Engineer: The target is a C1q domain-containing protein from Euacanthomorphacea: MRKGNIPVLLAPMFFSLTVKKVAFSASLLASGDRLIGPFNTHTTIVYKYVATNIGNAYNPNTGFFTAPVRGVYHFEIHIGTFGHASYPTGATIVKNEQPVFSAYELQPSGYGSSGTGVTLLLEVGDVVFVRFGPNSRIYDNQNRHNTFSGHLIFTM

The starting minibinder is: MTAIERAAAELMEFLEFLLRRGFRPFSDPEERERVLRRIEKNLGFLKYLRKNAKKVKEAYGVTDEEFEENVRGKEFVLLEFYERYKAQQ

A model of the two together, with the target as the first chain:
């Protein structure tokens, strides 16, 4: 008699019997100083320097985070670059095919920074990545001003 | 089925509702108020779990880390939605 009987699933659904640890922090450039862009079209940003990648869910060859378990995840991006009168810097967190939130900066000169974050329910195999807007450019250096990070909050 | 297990299942379903809805504004103020009260009720349930932590961990065979991470994570999400929806008017 299992109809309407959720309790047999409680422990694995509400209290993970093994705490799954999934977390990554990555920044744009593997090394050195570089200006990236502008491009004529939306371009996947591949964050090449991996500071942490617990659970190995972030792939620095593709720029994709792939959810290994169904759960609630938090993601953040931060952008920082020298200003330019004609070229903004815009980066968007994308879930599979769906843009979610963007960080955007446009200043004619000086140094500008922006960031955004989002909390998402992901299914196993869902992909989260960052997309560079058309006509955007990003300058980065050894101080690693441009970052993408995320972590699992709890399984669902 | 215990009351704890029923409340936990209801919270999991409610969290899925919130996360699928996202931060869209409510068009009906009475619906917004009902959802805010439901968040408060579920925060109360998490507080109850913390108050009874030893008993709950023993009953379900969970470690201190498993208990804390799961309860804190759900509390974080509920508080985020509460503040976002409350700020909408």
């Amino acid at each position: 008699m299992r109809k309407g009987n959720i309790p047999v699933l409680l422990a694995p659904m509400f209290f993970s019997l093994t705490v799954k640890k999934v977390a990554f922090s990555a920044s744009l450039l593997a090394s050195g100083d570089r200006l990236i862009g502008p491009f004529n079209t939306h371009t996947t940003i591949v964050y090449k320097y991996v500071a942490t990648n617990i659970g190995n869910a972030y792939n620095p060859n593709t720029g994709f985070f792939t959810a290994p378990v169904r759960g609630v995840y938090h993601f953040e991006i931060h952008i920082g670059t020298f200003g330019h009168a004609s070229y903004p810097t815009g980066a968007t967190i994308v879930k599979n095919e769906q843009p979610v939130f963007s960080a955007y900066e446009l200043q004619p000169s000086g140094y500008g920074s922006s960031g955004t974050g989002v909390t998402l329910l992901l299914e196993v195999g869902d992909v989260v990545f960052v997309r560079f807007g058309p006509n955007s450019r990003i300058y980065d250096n050894q101080n690693r001003h441009n970052t993408f990070s995320g972590h699992l909050i709890f399984t669902m | 089925m215990t009351a704890i297990e029923r409340a936990a299942a209801e919270l999991m379903e409610f969290l899925e509702f919130l996360l699928r809805r996202g931060f869209r504004p409510f068009s009906d103020p009475e619906e917004r108020e009902r959802v805010l009260r439901r968040i408060e009720k579920n925060l109360g349930f998490l507080k109850y779990l913390r108050k009874n932590a030893k008993k709950v961990k023993e009953a379900y065979g969970v470690t201190d880390e498993e208990f804390e991470e799961n309860v804190r994570g759900k509390e974080f999400v509920l508080l985020e939605f509460y503040e976002r929806y409350k700020a909408q008017q």

Analyst: Every structure and binding outcome here is predicted, and none is measured.

Engineer: Where does the binder's F76E variant land relative to the starting design?

Analyst: On par in the predictions. Phe76, in helix 3, rests against target Ile153, while glutamate finds no steady partner. Elsewhere, binder Phe23 gains target Phe101 and binder Glu66 loses target Ser16. The start remains the running best.

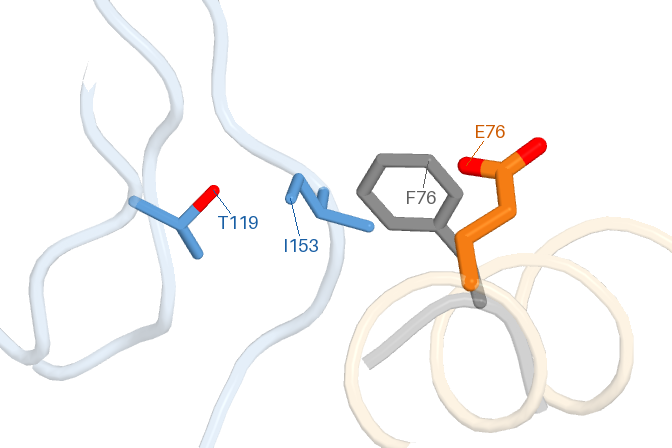
F76E beside target Thr119 and Ile153, with the old side chain gray, the new one orange and target residues blue. Dashes in these pictures mark polar contacts in a single prediction; only those that persist from model to model count as bonds in the text.

Engineer: After the M12Y mutation, does binding go down?

Analyst: Yes, predicted binding falls, so methionine stays. Met12, in helix 1, lies against target Phe14 and Met156. The tyrosine variant cannot be placed reliably, so its contacts offer no explanation.

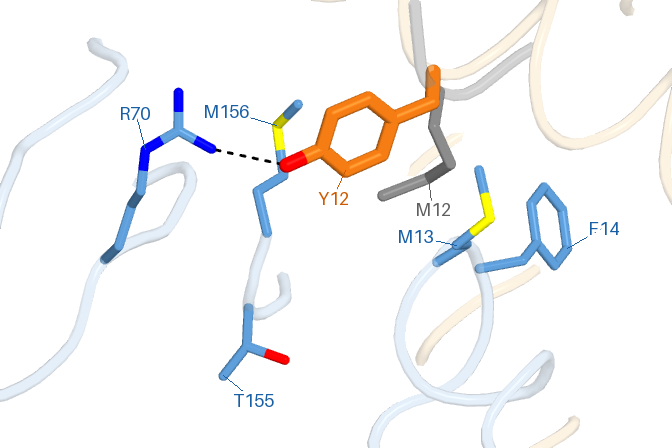
M12Y with target Met13, Phe14, Arg70, Thr155 and Met156.

Engineer: Explain what E80R does to binding.

Analyst: It enhances predicted binding and becomes the running best. Glu80, in helix 3, only grazes target Thr119. Arginine hydrogen-bonds to that residue and to the backbone of target Gly117, probably helped by its longer reach and donor groups. Binder Phe23 also gains target Phe101.

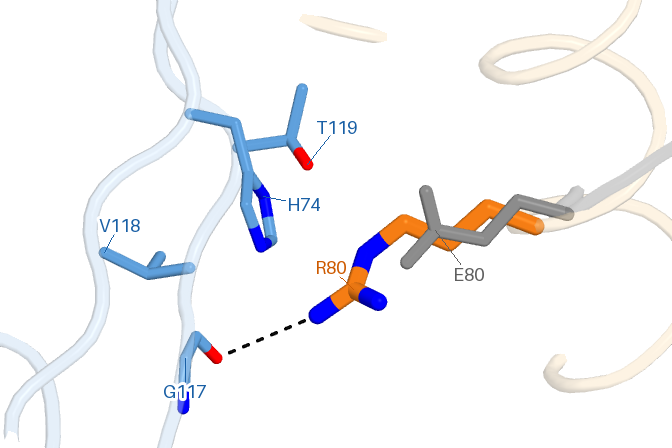
E80R with target His74, Gly117, Val118 and Thr119.

Engineer: If we swap in G73N, does the binder hold on any differently?

Analyst: Yes, it is predicted to hold better, and the mutation is kept. Gly73, in helix 3, hardly reaches target Ile153 and Phe154. Asparagine fits against both and hydrogen-bonds to the Ile153 backbone, plausibly anchoring the helix to that strand. Elsewhere, binder Glu69 gains a bond to the backbone of target Thr18, while binder Lys74 loses target Phe154.

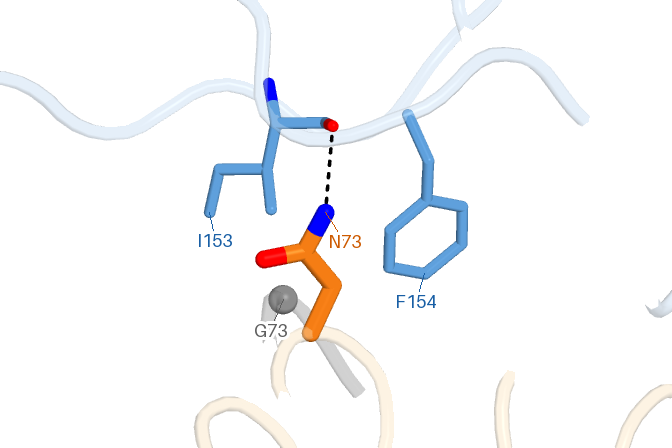
G73N with target Ile153 and Phe154.

Engineer: How would you characterise the impact of L49I on the bound state?

Analyst: The modelled bound state is destabilised, so leucine stays. Leu49, in helix 2, touches target Phe14, but isoleucine makes no lasting contact. The two are similarly hydrophobic, which suggests that branching nearer the backbone spoils the fit.

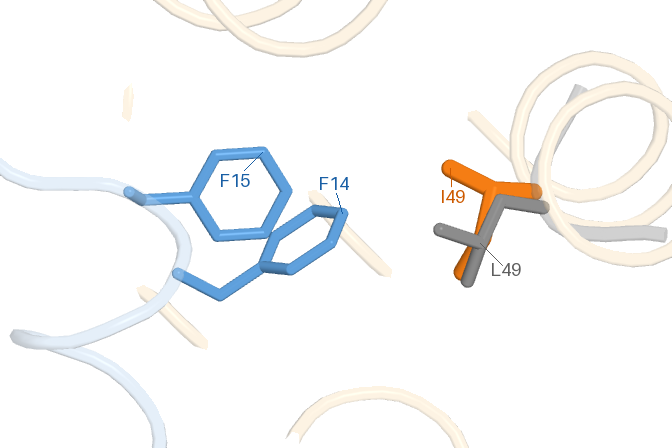
L49I with target Phe14 and Phe15.

Engineer: Where does K74W land relative to the running best?

Analyst: Far below it in the predictions, and it is dropped. Lys74, in helix 3, lies along target Phe14 and hydrogen-bonds to its backbone. A rigid, bulky indole may be unable to do both, but the variant has no trustworthy bound structure to confirm that.

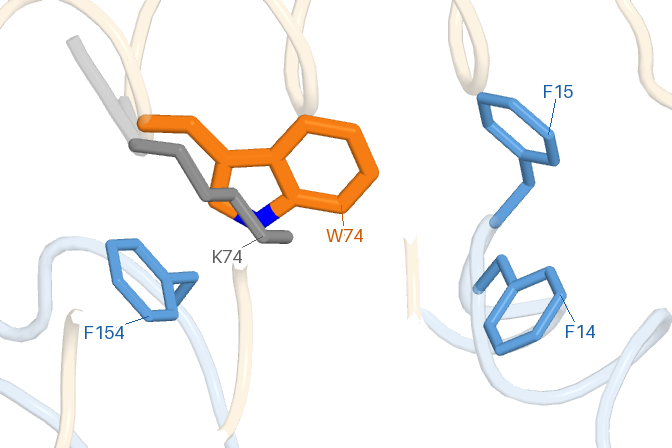
K74W with target Phe14, Phe15 and Phe154.

Engineer: Does binding go down after Y60V?

Analyst: No, predicted binding stays level, and tyrosine is retained. Tyr60, in helix 2, touches target Ala11, whereas valine meets target Phe15. Binder Val56 loses Phe15, while binder Leu46 and Lys74 gain target Phe14 and Phe154, respectively. These nonpolar exchanges may simply balance.

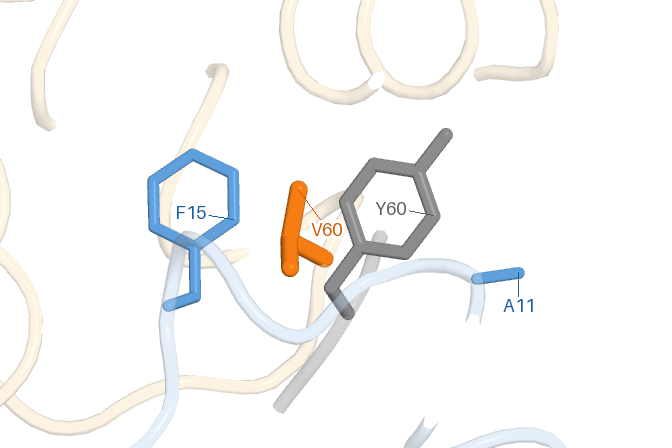
Y60V with target Ala11 and Phe15.

Engineer: Explain what F23Y does to binding.

Analyst: It enhances computed binding and joins the running best. Phe23, in a binder loop, sits against target Phe101 and Val118. Tyrosine preserves that packing and adds a hydrogen bond to the backbone of target Thr119, presumably through its hydroxyl. Binder Arg84 also gains hydrogen bonds to target Thr116 and the Gly117 backbone, which may contribute.

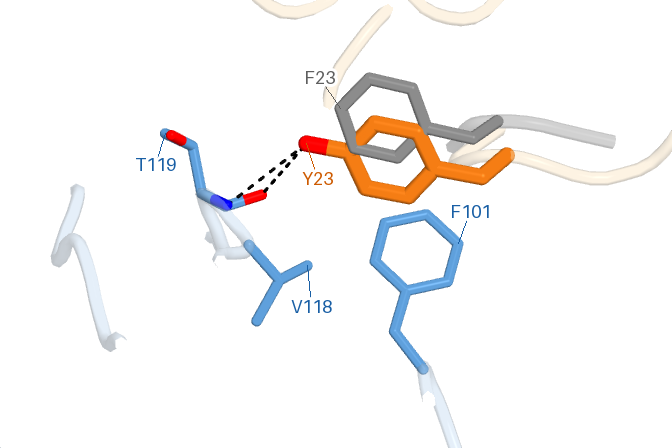
F23Y with target Phe101, Val118 and Thr119.

Engineer: With F67Y swapped in, does the binder hold on any differently?

Analyst: Not really; the predicted hold is the same, so phenylalanine stays. Either ring at this helix 3 position meets target Phe15, and the hydroxyl finds no target partner. Binder Tyr60 gains Phe15, while binder Glu69 and Arg84 lose their bonds to target Thr18 and Thr116.

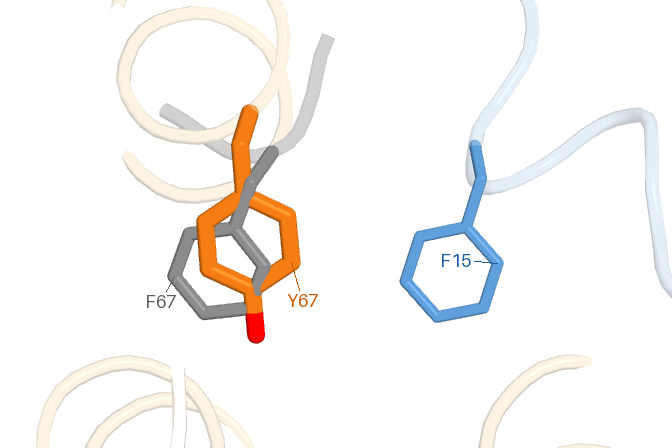
F67Y with target Phe15.

Engineer: How does E66Q affect the bound state?

Analyst: Its computed stability is about the same, and glutamate stays. Both side chains, in helix 3, lean on target Leu17, so the charge seems unimportant to that contact. Binder Lys74 regains target Phe154 without evident benefit.

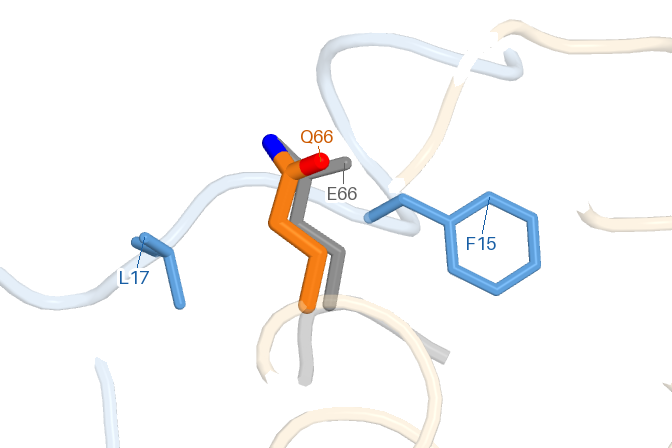
E66Q with target Phe15 and Leu17.

Engineer: Where does M12W land relative to the running best?

Analyst: Above it in the predictions, so it is carried forward. Binder Met12 now touches target Met13 and Phe14, while tryptophan reaches target Phe154 and Met156. Its broad indole may cover that hydrophobic patch better. Since tyrosine fares worse in the starting design, an aromatic ring alone is apparently not enough.

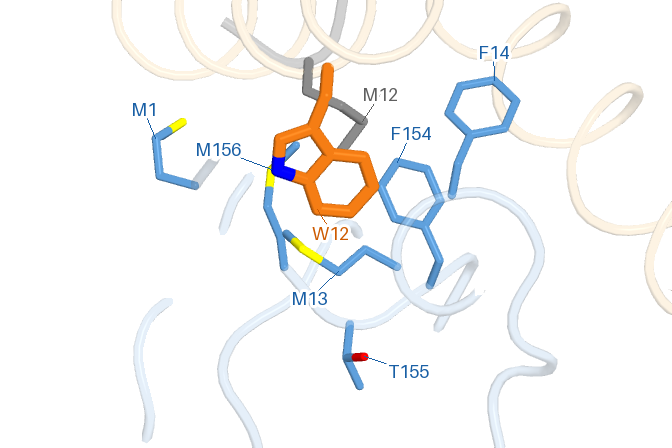
M12W with target Met13, Phe14, Phe154 and Met156.

Engineer: After V62L, does binding go down?

Analyst: No, predicted binding goes up, and this becomes the running best. Val62, in a binder loop, touches target Phe15, whereas the longer leucine meets target Leu17. The binder also shifts: helix 1 gains contacts with target Leu10, Ala11 and Phe15, while binder Phe67 loses Phe15, among other losses. The benefit may come from this repositioning as well as the leucine contact.

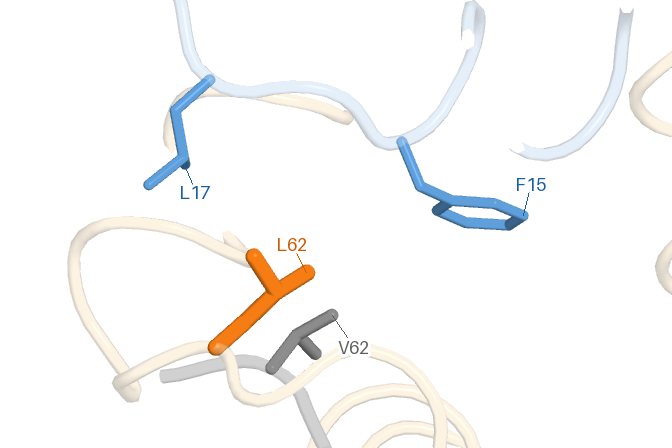
V62L with target Phe15 and Leu17, the old binder laid onto the new pose.

Engineer: Explain what R80K does to binding.

Analyst: It leaves predicted binding essentially unchanged, so arginine stays. Binder Arg80 hydrogen-bonds to the backbone of target Gly117, while lysine rests against target His74 instead. That bond therefore looks replaceable, and a long, positive side chain may be what matters.

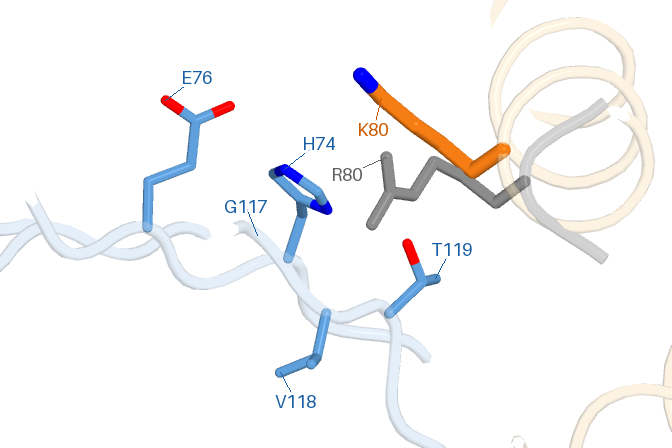
R80K with target His74, Glu76, Gly117, Val118 and Thr119.

Engineer: If we swap in F76S, does the hold change?

Analyst: Yes, it is predicted to weaken, so phenylalanine stays. Binder Phe76 now lies against target His74 and Ile153, while serine only brushes Ile153. Lost packing is a possible cause, but F76E also removes the ring and comes out level. The ring may matter more in this later design, though the contacts don't settle it.

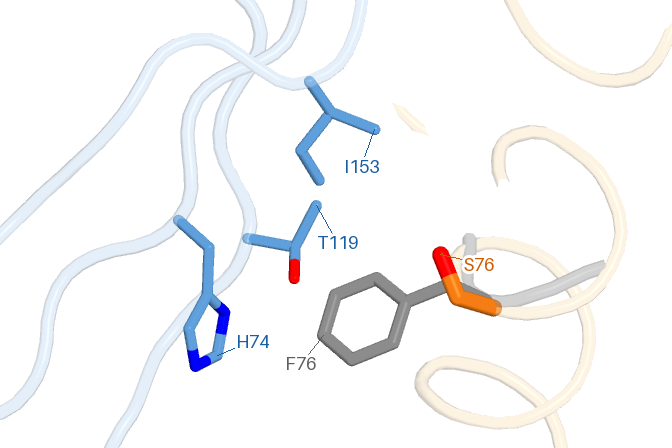
F76S with target His74, Thr119 and Ile153.

Engineer: How would you characterise the impact of N73V on the bound state?

Analyst: The modelled bound state is strongly destabilised, and asparagine stays. Valine still touches target Ile153 and Phe154, but its side chain cannot hydrogen-bond to the Ile153 backbone. Helix 1 also loses contacts with target Leu10, Phe15 and Met156, despite gains elsewhere. Glycine and valine both lack the bond and both trail asparagine, which suggests it matters.

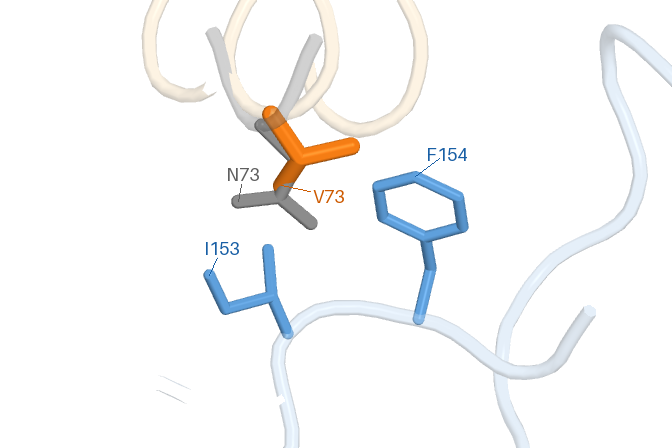
N73V with target Ile153 and Phe154.

Engineer: Which design is best overall?

Analyst: The one carrying M12W+F23Y+V62L+G73N+E80R. It is predicted to be far better than the start, with a confidently modelled interface. Its sequence is: MTAIERAAAELWEFLEFLLRRGYRPFSDPEERERVLRRIEKNLGFLKYLRKNAKKVKEAYGLTDEEFEENVRNKEFVLLRFYERYKAQQ

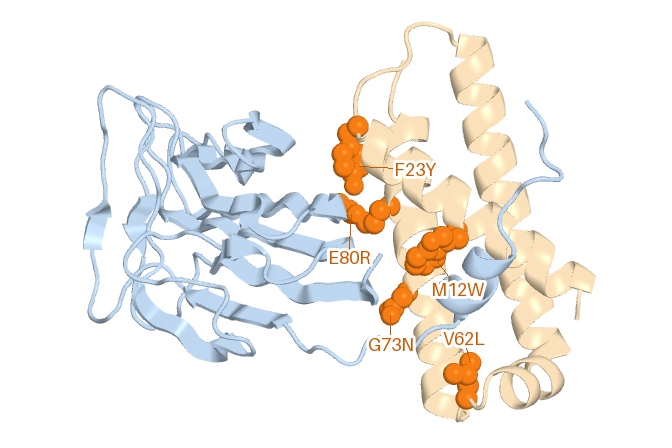
The whole final complex, with the target pale blue, the binder pale orange and side chains that differ from the start as orange spheres.

Engineer: What does this target want from a binder?

Analyst: The predictions favor well-fitted hydrophobic cover for target Phe14, Phe15, Leu17, Ile153, Phe154 and Met156, supplied by binder Trp12, Leu49, Leu62 and Phe76. They also favor side chains that combine packing with a hydrogen bond to the target backbone: binder Tyr23 to Thr119, Asn73 to Ile153 and Lys74 to Phe14. Binder position 80 suits arginine or lysine, while positions 60, 66 and 67 tolerate the mutations tried.

Above all, the predictions argue against tryptophan at binder position 74 and valine at 73, and also against tyrosine at 12, isoleucine at 49 and serine at 76. Added hydrophobicity appears to be a poor trade wherever it costs one of those backbone bonds at 73 or 74.